This site on a polyketide cyclase from Terasakiella poses a problem of mixed chemistry. Methionine, leucine and phenylalanine side chains lie among serines, histidines and charged groups, so a binder must cover greasy surface without stranding polar atoms.

Target: MYVNSKSLTVNVSAEKLFNFLSTPENLPKWAINYCHSIQKDGDVYRIHGPMGESYFHIKADAQSGVIDMYGGSSKDTLHPFPSRVVTLPDGSAHLTMTCVMMEDLSEDDIKKLEQSFAEEFDMLRQQVTA

Starting 86-residue minibinder: MKKWNMTKEELAEELRKAYGGGENGMQNFIRAAEEFVEEIKKLDPEERKKAKKELKEALRELLKEMRDDPNFATAMRHLSLLLAEI

Every structure and effect on binding here is a computed estimate, and none is measured. The binder's fourth helix supplies most of the interface, helped by its second and third helices and a loop. Each variant edits the binder and is compared with the reference, the best design so far.

What is the expected effect of Ala75→Thr/Arg77→Ser/Glu85→Thr?

Result: Binding is expected to diminish greatly. These fourth-helix edits remove Arg77's salt bridge to target Glu120 and its cover over Met101, Leu113 and Phe117. They also replace the carboxylate bonded to target Ser73 and add bulk beside Met51. No reliable complex emerges, and no single edit can be blamed.

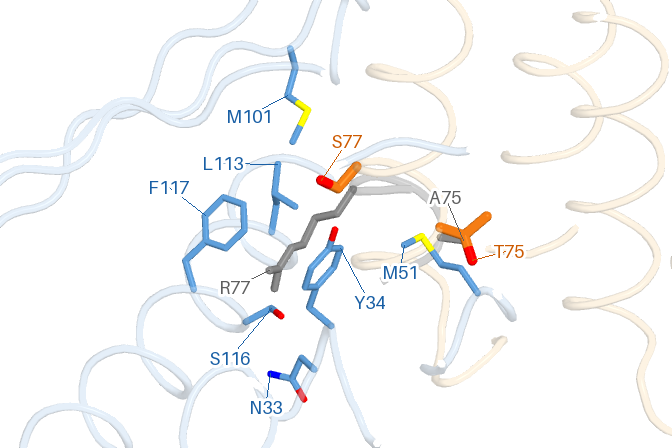
Arg77→Ser/Ala75→Thr, with old side chains gray, new ones orange, and target residues including Met51, Leu113 and Phe117 blue. In every panel, a dashed line is a polar contact in that particular model; the description keeps to bonds found in a majority of the models.

Is Arg77→Gln/Ser80→Glu/Leu83→Glu likely to strengthen binding?

Result: No, it probably weakens it severely. In the reference, Ser80 and Leu83 rest against target Met101 and Met102, respectively. Carboxylates plausibly suit that nonpolar patch poorly, but Arg77 is also gone, and the variant cannot be placed with confidence.

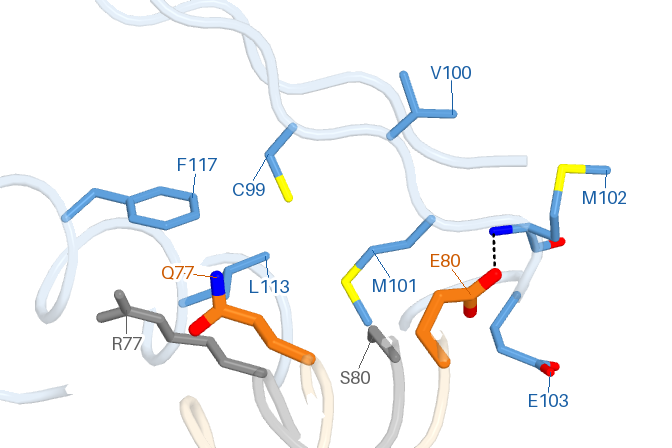
Arg77→Gln/Ser80→Glu near target Met101, Met102 and Glu103.

Does Gly25→Pro strengthen, weaken or preserve binding?

Result: It preserves it, by this estimate, and the reference stays. Neither residue at this second-helix position makes lasting contact with the target.

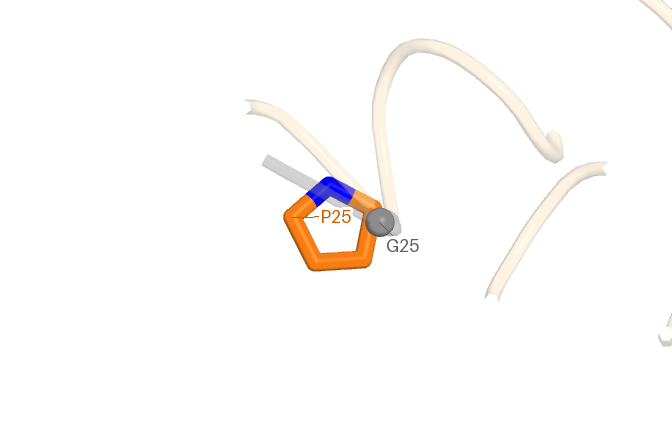
Gly25→Pro, with no target residue close enough to draw.

How is Arg60→Val/Arg77→Leu/Glu85→Asn expected to affect binding?

Result: A large loss is expected. The arginines form salt bridges with target Asp104 and Glu120, which valine and leucine cannot, and the group bonded to Ser73 loses its charge. Lost polar pairing is a possible cause, though the new binding geometry is uncertain.

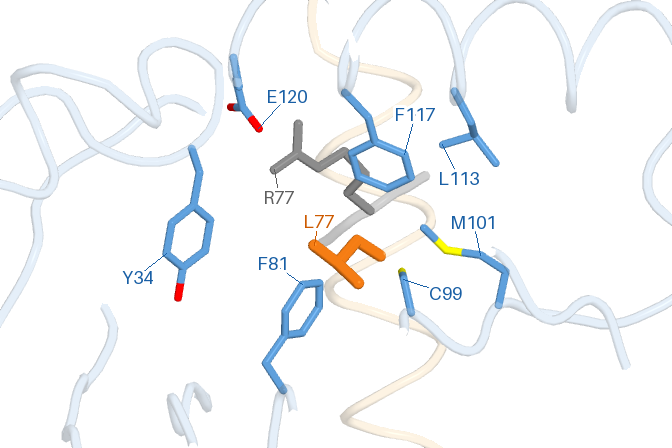
Arg77→Leu near target Leu113, Phe117 and Glu120.

Is Met76→Phe/Arg77→Ser likely to tighten binding?

Result: No, it probably loosens it greatly. Flexible Met76 fits among target Met102, Leu105 and Leu113. A rigid ring may fit less well, and serine lacks arginine's reach, but there is no trustworthy pose to examine.

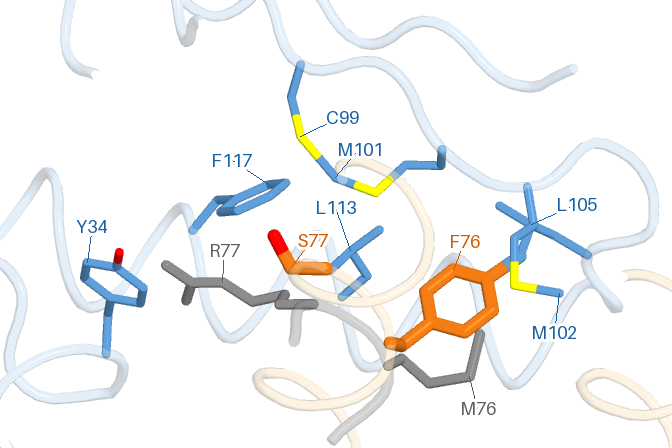
Met76→Phe/Arg77→Ser near target Met102, Leu105 and Leu113.

What is the best estimate for Leu83→Tyr: stronger, weaker or unchanged binding?

Result: Weaker, by this estimate. Tyrosine still lies against target Met102, but binder Arg77 loses touch with target Met101, suggesting that the larger ring shifts the fourth helix.

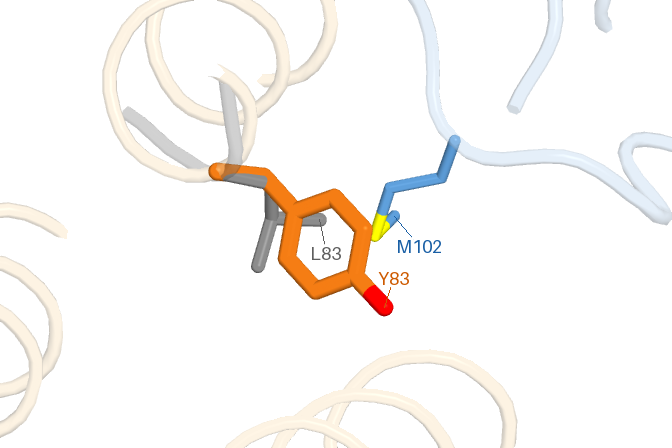
Leu83→Tyr beside target Met102, with the old binder laid onto the new pose.

What effect should be expected from Glu34→Lys/Glu85→Asp?

Result: Binding is expected to improve, and this variant becomes the reference. Asp85 gives up glutamate's hydrogen bond to the backbone of target Ser73, keeps the one to its side chain and adds one to His79. Position 34, in the second helix, only grazes target Glu53 and Ser73 either way, though lysine may relieve repulsion from Glu53. Either edit could be responsible.

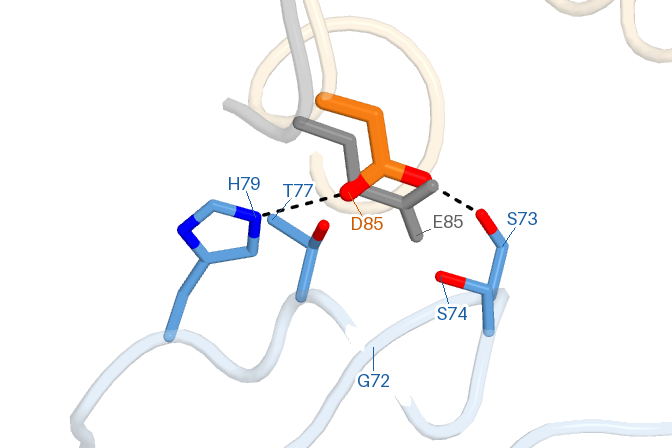
Glu85→Asp near target Ser73, Thr77 and His79.

Is Ala75→Ile likely to strengthen binding?

Result: No, it probably weakens it sharply. Isoleucine touches target Met51 as alanine does, but binder Gln27 and Asn71 lose their hold on that methionine. The branched side chain seems to crowd out its neighbours.

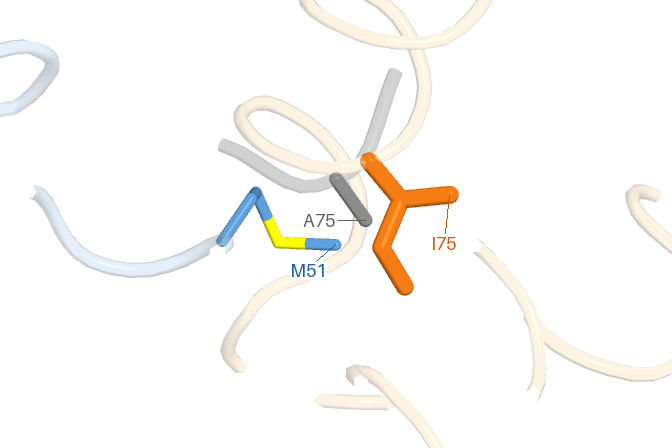
Ala75→Ile beside target Met51.

Does Gln27→Ala strengthen, weaken or preserve binding?

Result: It weakens it, by this estimate. Glutamine reaches from the second helix to lie on target Met51, whereas alanine only brushes Pro50 and Met51. Binder Ala75 also leaves that methionine, so thinner coverage may be the cost.

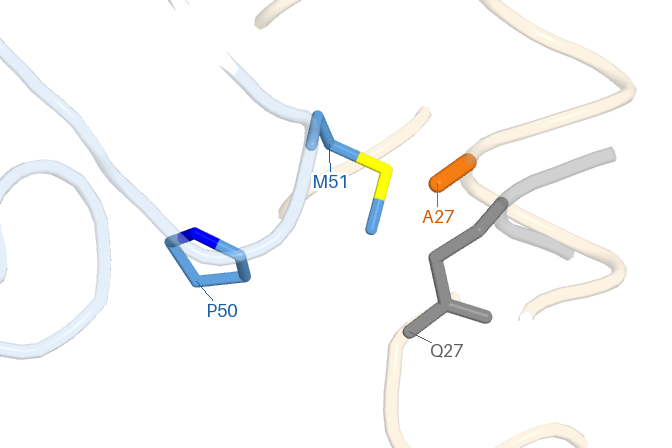
Gln27→Ala near target Pro50 and Met51.

What is the expected effect of Leu81→Met?

Result: It is expected to enhance binding and is carried forward. Leucine contacts target Phe81, while methionine instead settles against Ser54, Gly71 and Gly72. Its longer, unbranched chain plausibly suits the strand surface that these small residues leave open.

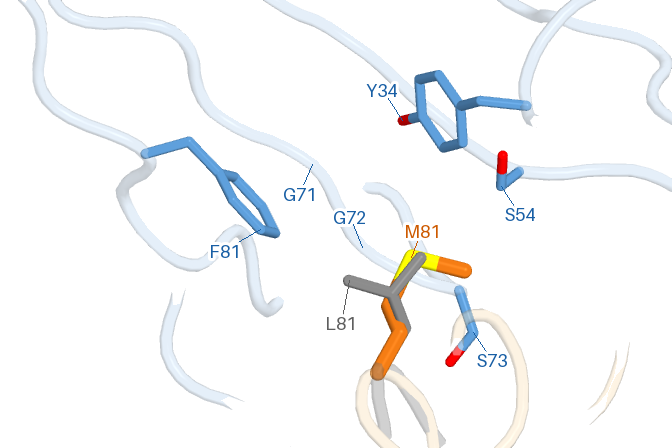
Leu81→Met near target Ser54, Gly71, Gly72 and Phe81.

With Met81 in the binder, is Gln27→Ala likely to strengthen binding?

Result: No, it probably weakens it. Alanine now reaches target Met51, but binder Ala75 again loses that contact, and Arg77 loses its hydrogen bond to target Ser116. Gains elsewhere apparently fail to compensate.

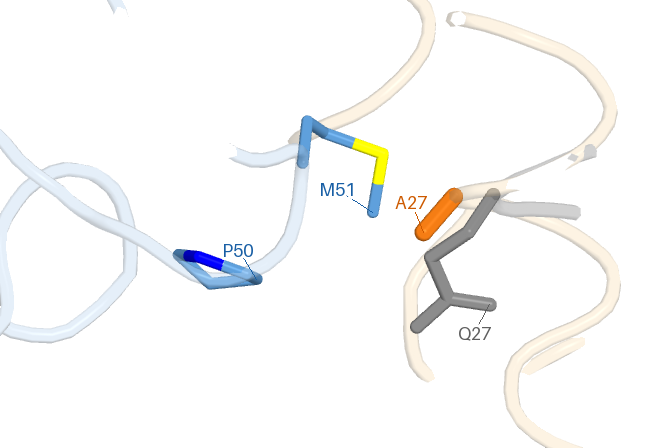
Gln27→Ala beside target Pro50 and Met51.

Would Leu11→Ile strengthen, weaken or preserve binding?

Result: It is predicted to preserve it, and the edit is not kept. Neither isomer engages the target from this spot in the first helix.

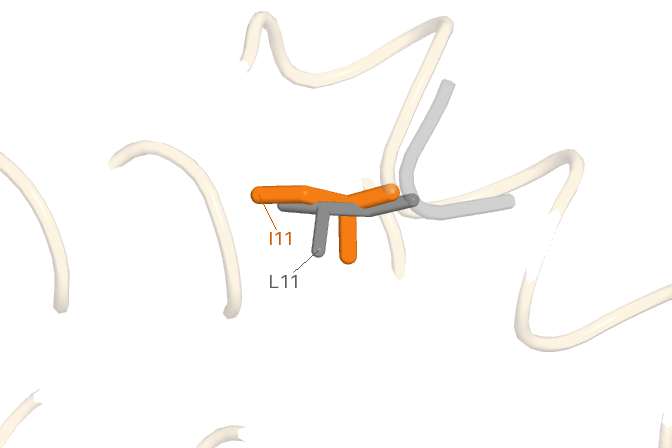
Leu11→Ile, with no target residue near enough to show.

How is Lys41→Pro/Lys56→Gln/Asp85→Asn expected to affect binding?

Result: A steep decline is expected. Gln56 drops the third helix's salt bridge to target Glu103, and Asn85 trades hydrogen bonds with target Ser73 and His79 for one to the Thr77 backbone. Lys41 has little contact to lose, but proline may distort the second helix. These costs cannot be separated.

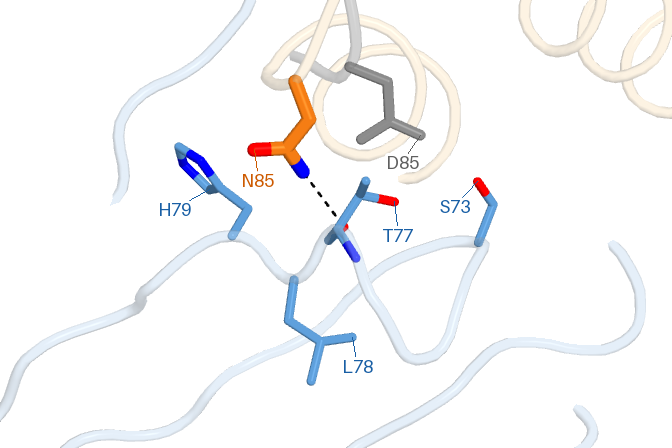
Asp85→Asn near target Ser73, Thr77 and His79.

Is Arg77→Lys/Ala84→Tyr likely to improve binding?

Result: No, it probably makes it much weaker. Lysine keeps arginine's links to target Leu113, Ser116, Phe117 and Glu120, and tyrosine meets His79 as alanine does. Binder Arg67 and Ala73 lose contacts with target Lys112, but others form, so the contacts do not explain a drop this large.

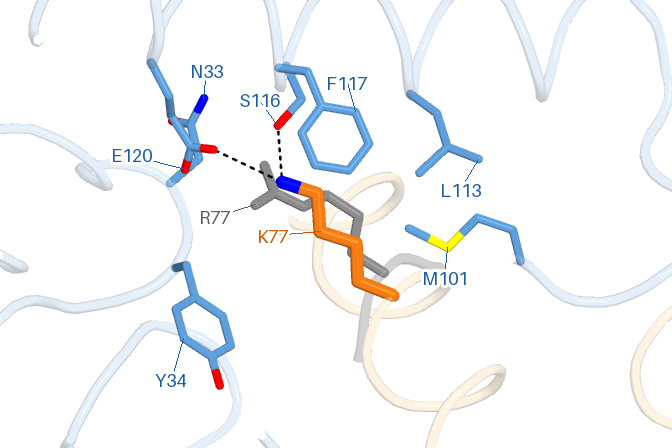
Arg77→Lys near target Leu113, Ser116, Phe117 and Glu120.

What is the best estimate for Arg77→Asn/Ala84→Asn/Asp85→Glu: stronger, weaker or unchanged binding?

Result: Far weaker, by this estimate, with no dependable pose. Asn77 is probably too short to span target Leu113, Phe117 and Glu120, and Asn84 puts an amide beside target His79. Glu85 is tolerated in the starting binder, so suspicion falls mainly on the asparagines.

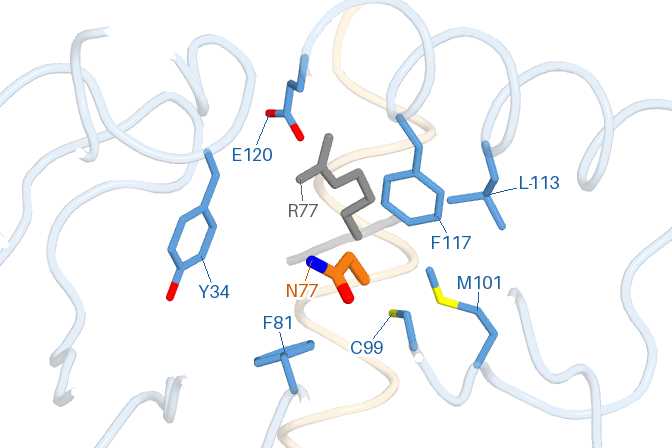
Arg77→Asn near target Leu113, Phe117 and Glu120.

What effect should be expected from His78→Phe?

Result: Binding is expected to diminish. Phenylalanine keeps histidine's contact with target Met51 and adds Ser54, but binder Ala75 and Met81 lose those respective partners. The ring may simply take surface from its fourth-helix neighbours.

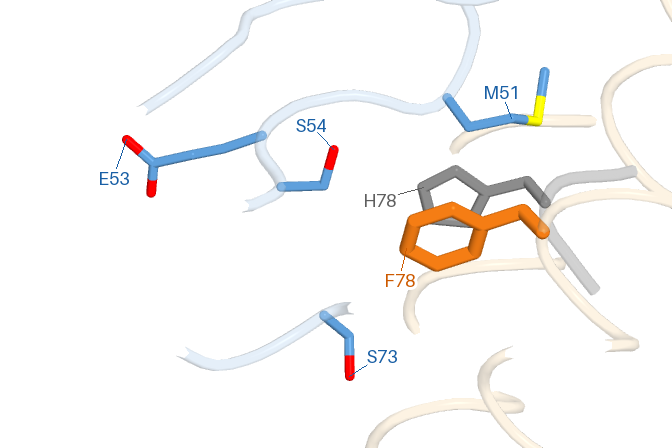
His78→Phe near target Met51 and Ser54.

Is Gln27→Ala/Met66→Ile/Asn71→Tyr likely to strengthen binding?

Result: Yes, stronger binding is predicted, and all three edits are kept. In the loop, Asn71 touches target Met51, whereas Tyr71 lies against Asn33 and Pro50, and aromatic rings often pair well with proline. Position 66 in the third helix stays off the target, and Ala27 only skims it. Since Gln27→Ala alone is unfavorable in both earlier settings, tyrosine is the likeliest source of the gain, although no variant isolates it.

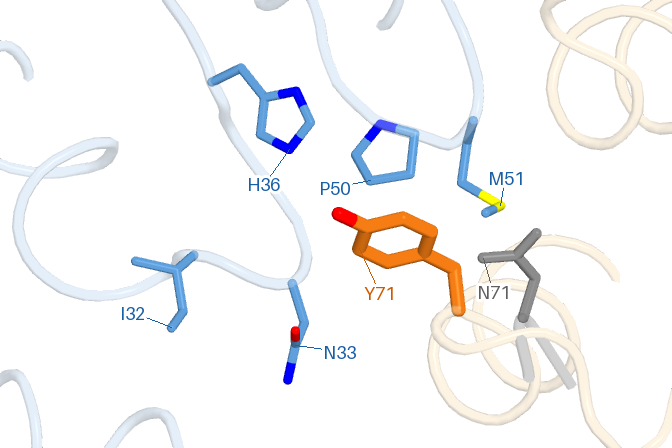
Asn71→Tyr near target Asn33, Pro50 and Met51.

This last variant is the best overall, with a confidently modelled interface and much better predicted binding than the start. It carries Gln27→Ala/Glu34→Lys/Met66→Ile/Asn71→Tyr/Leu81→Met/Glu85→Asp.

Final design: MKKWNMTKEELAEELRKAYGGGENGMANFIRAAKEFVEEIKKLDPEERKKAKKELKEALRELLKEIRDDPYFATAMRHLSMLLADI

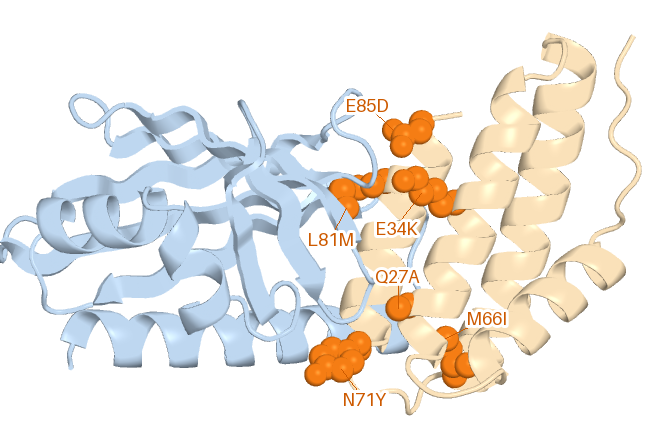
The whole final complex, with the target pale blue, the binder pale orange and side chains that differ from the start as orange spheres.

The predictions favor a fourth helix that covers the target's nonpolar patches without crowding them. Arginine is the safest choice at binder position 77, over target Leu113 and Phe117: every variant replacing it fares far worse, though always alongside other edits. Flexible methionine suits binder position 81, and a short carboxylate appears to suit 85, both meeting target His79 in the final model. Target Met51 is best surrounded by binder Met26, Ile30, Thr74, a small Ala75 and His78. At the edges, the favored combinations place binder Lys34 against target Ser73 and binder Tyr71 against target Asn33 and Pro50.

The predictions discourage extra bulk at binder positions 75, 78 and 83. Less certainly, they also discourage acids facing target Met101 and Met102, and the loss of the carboxylate at binder position 85.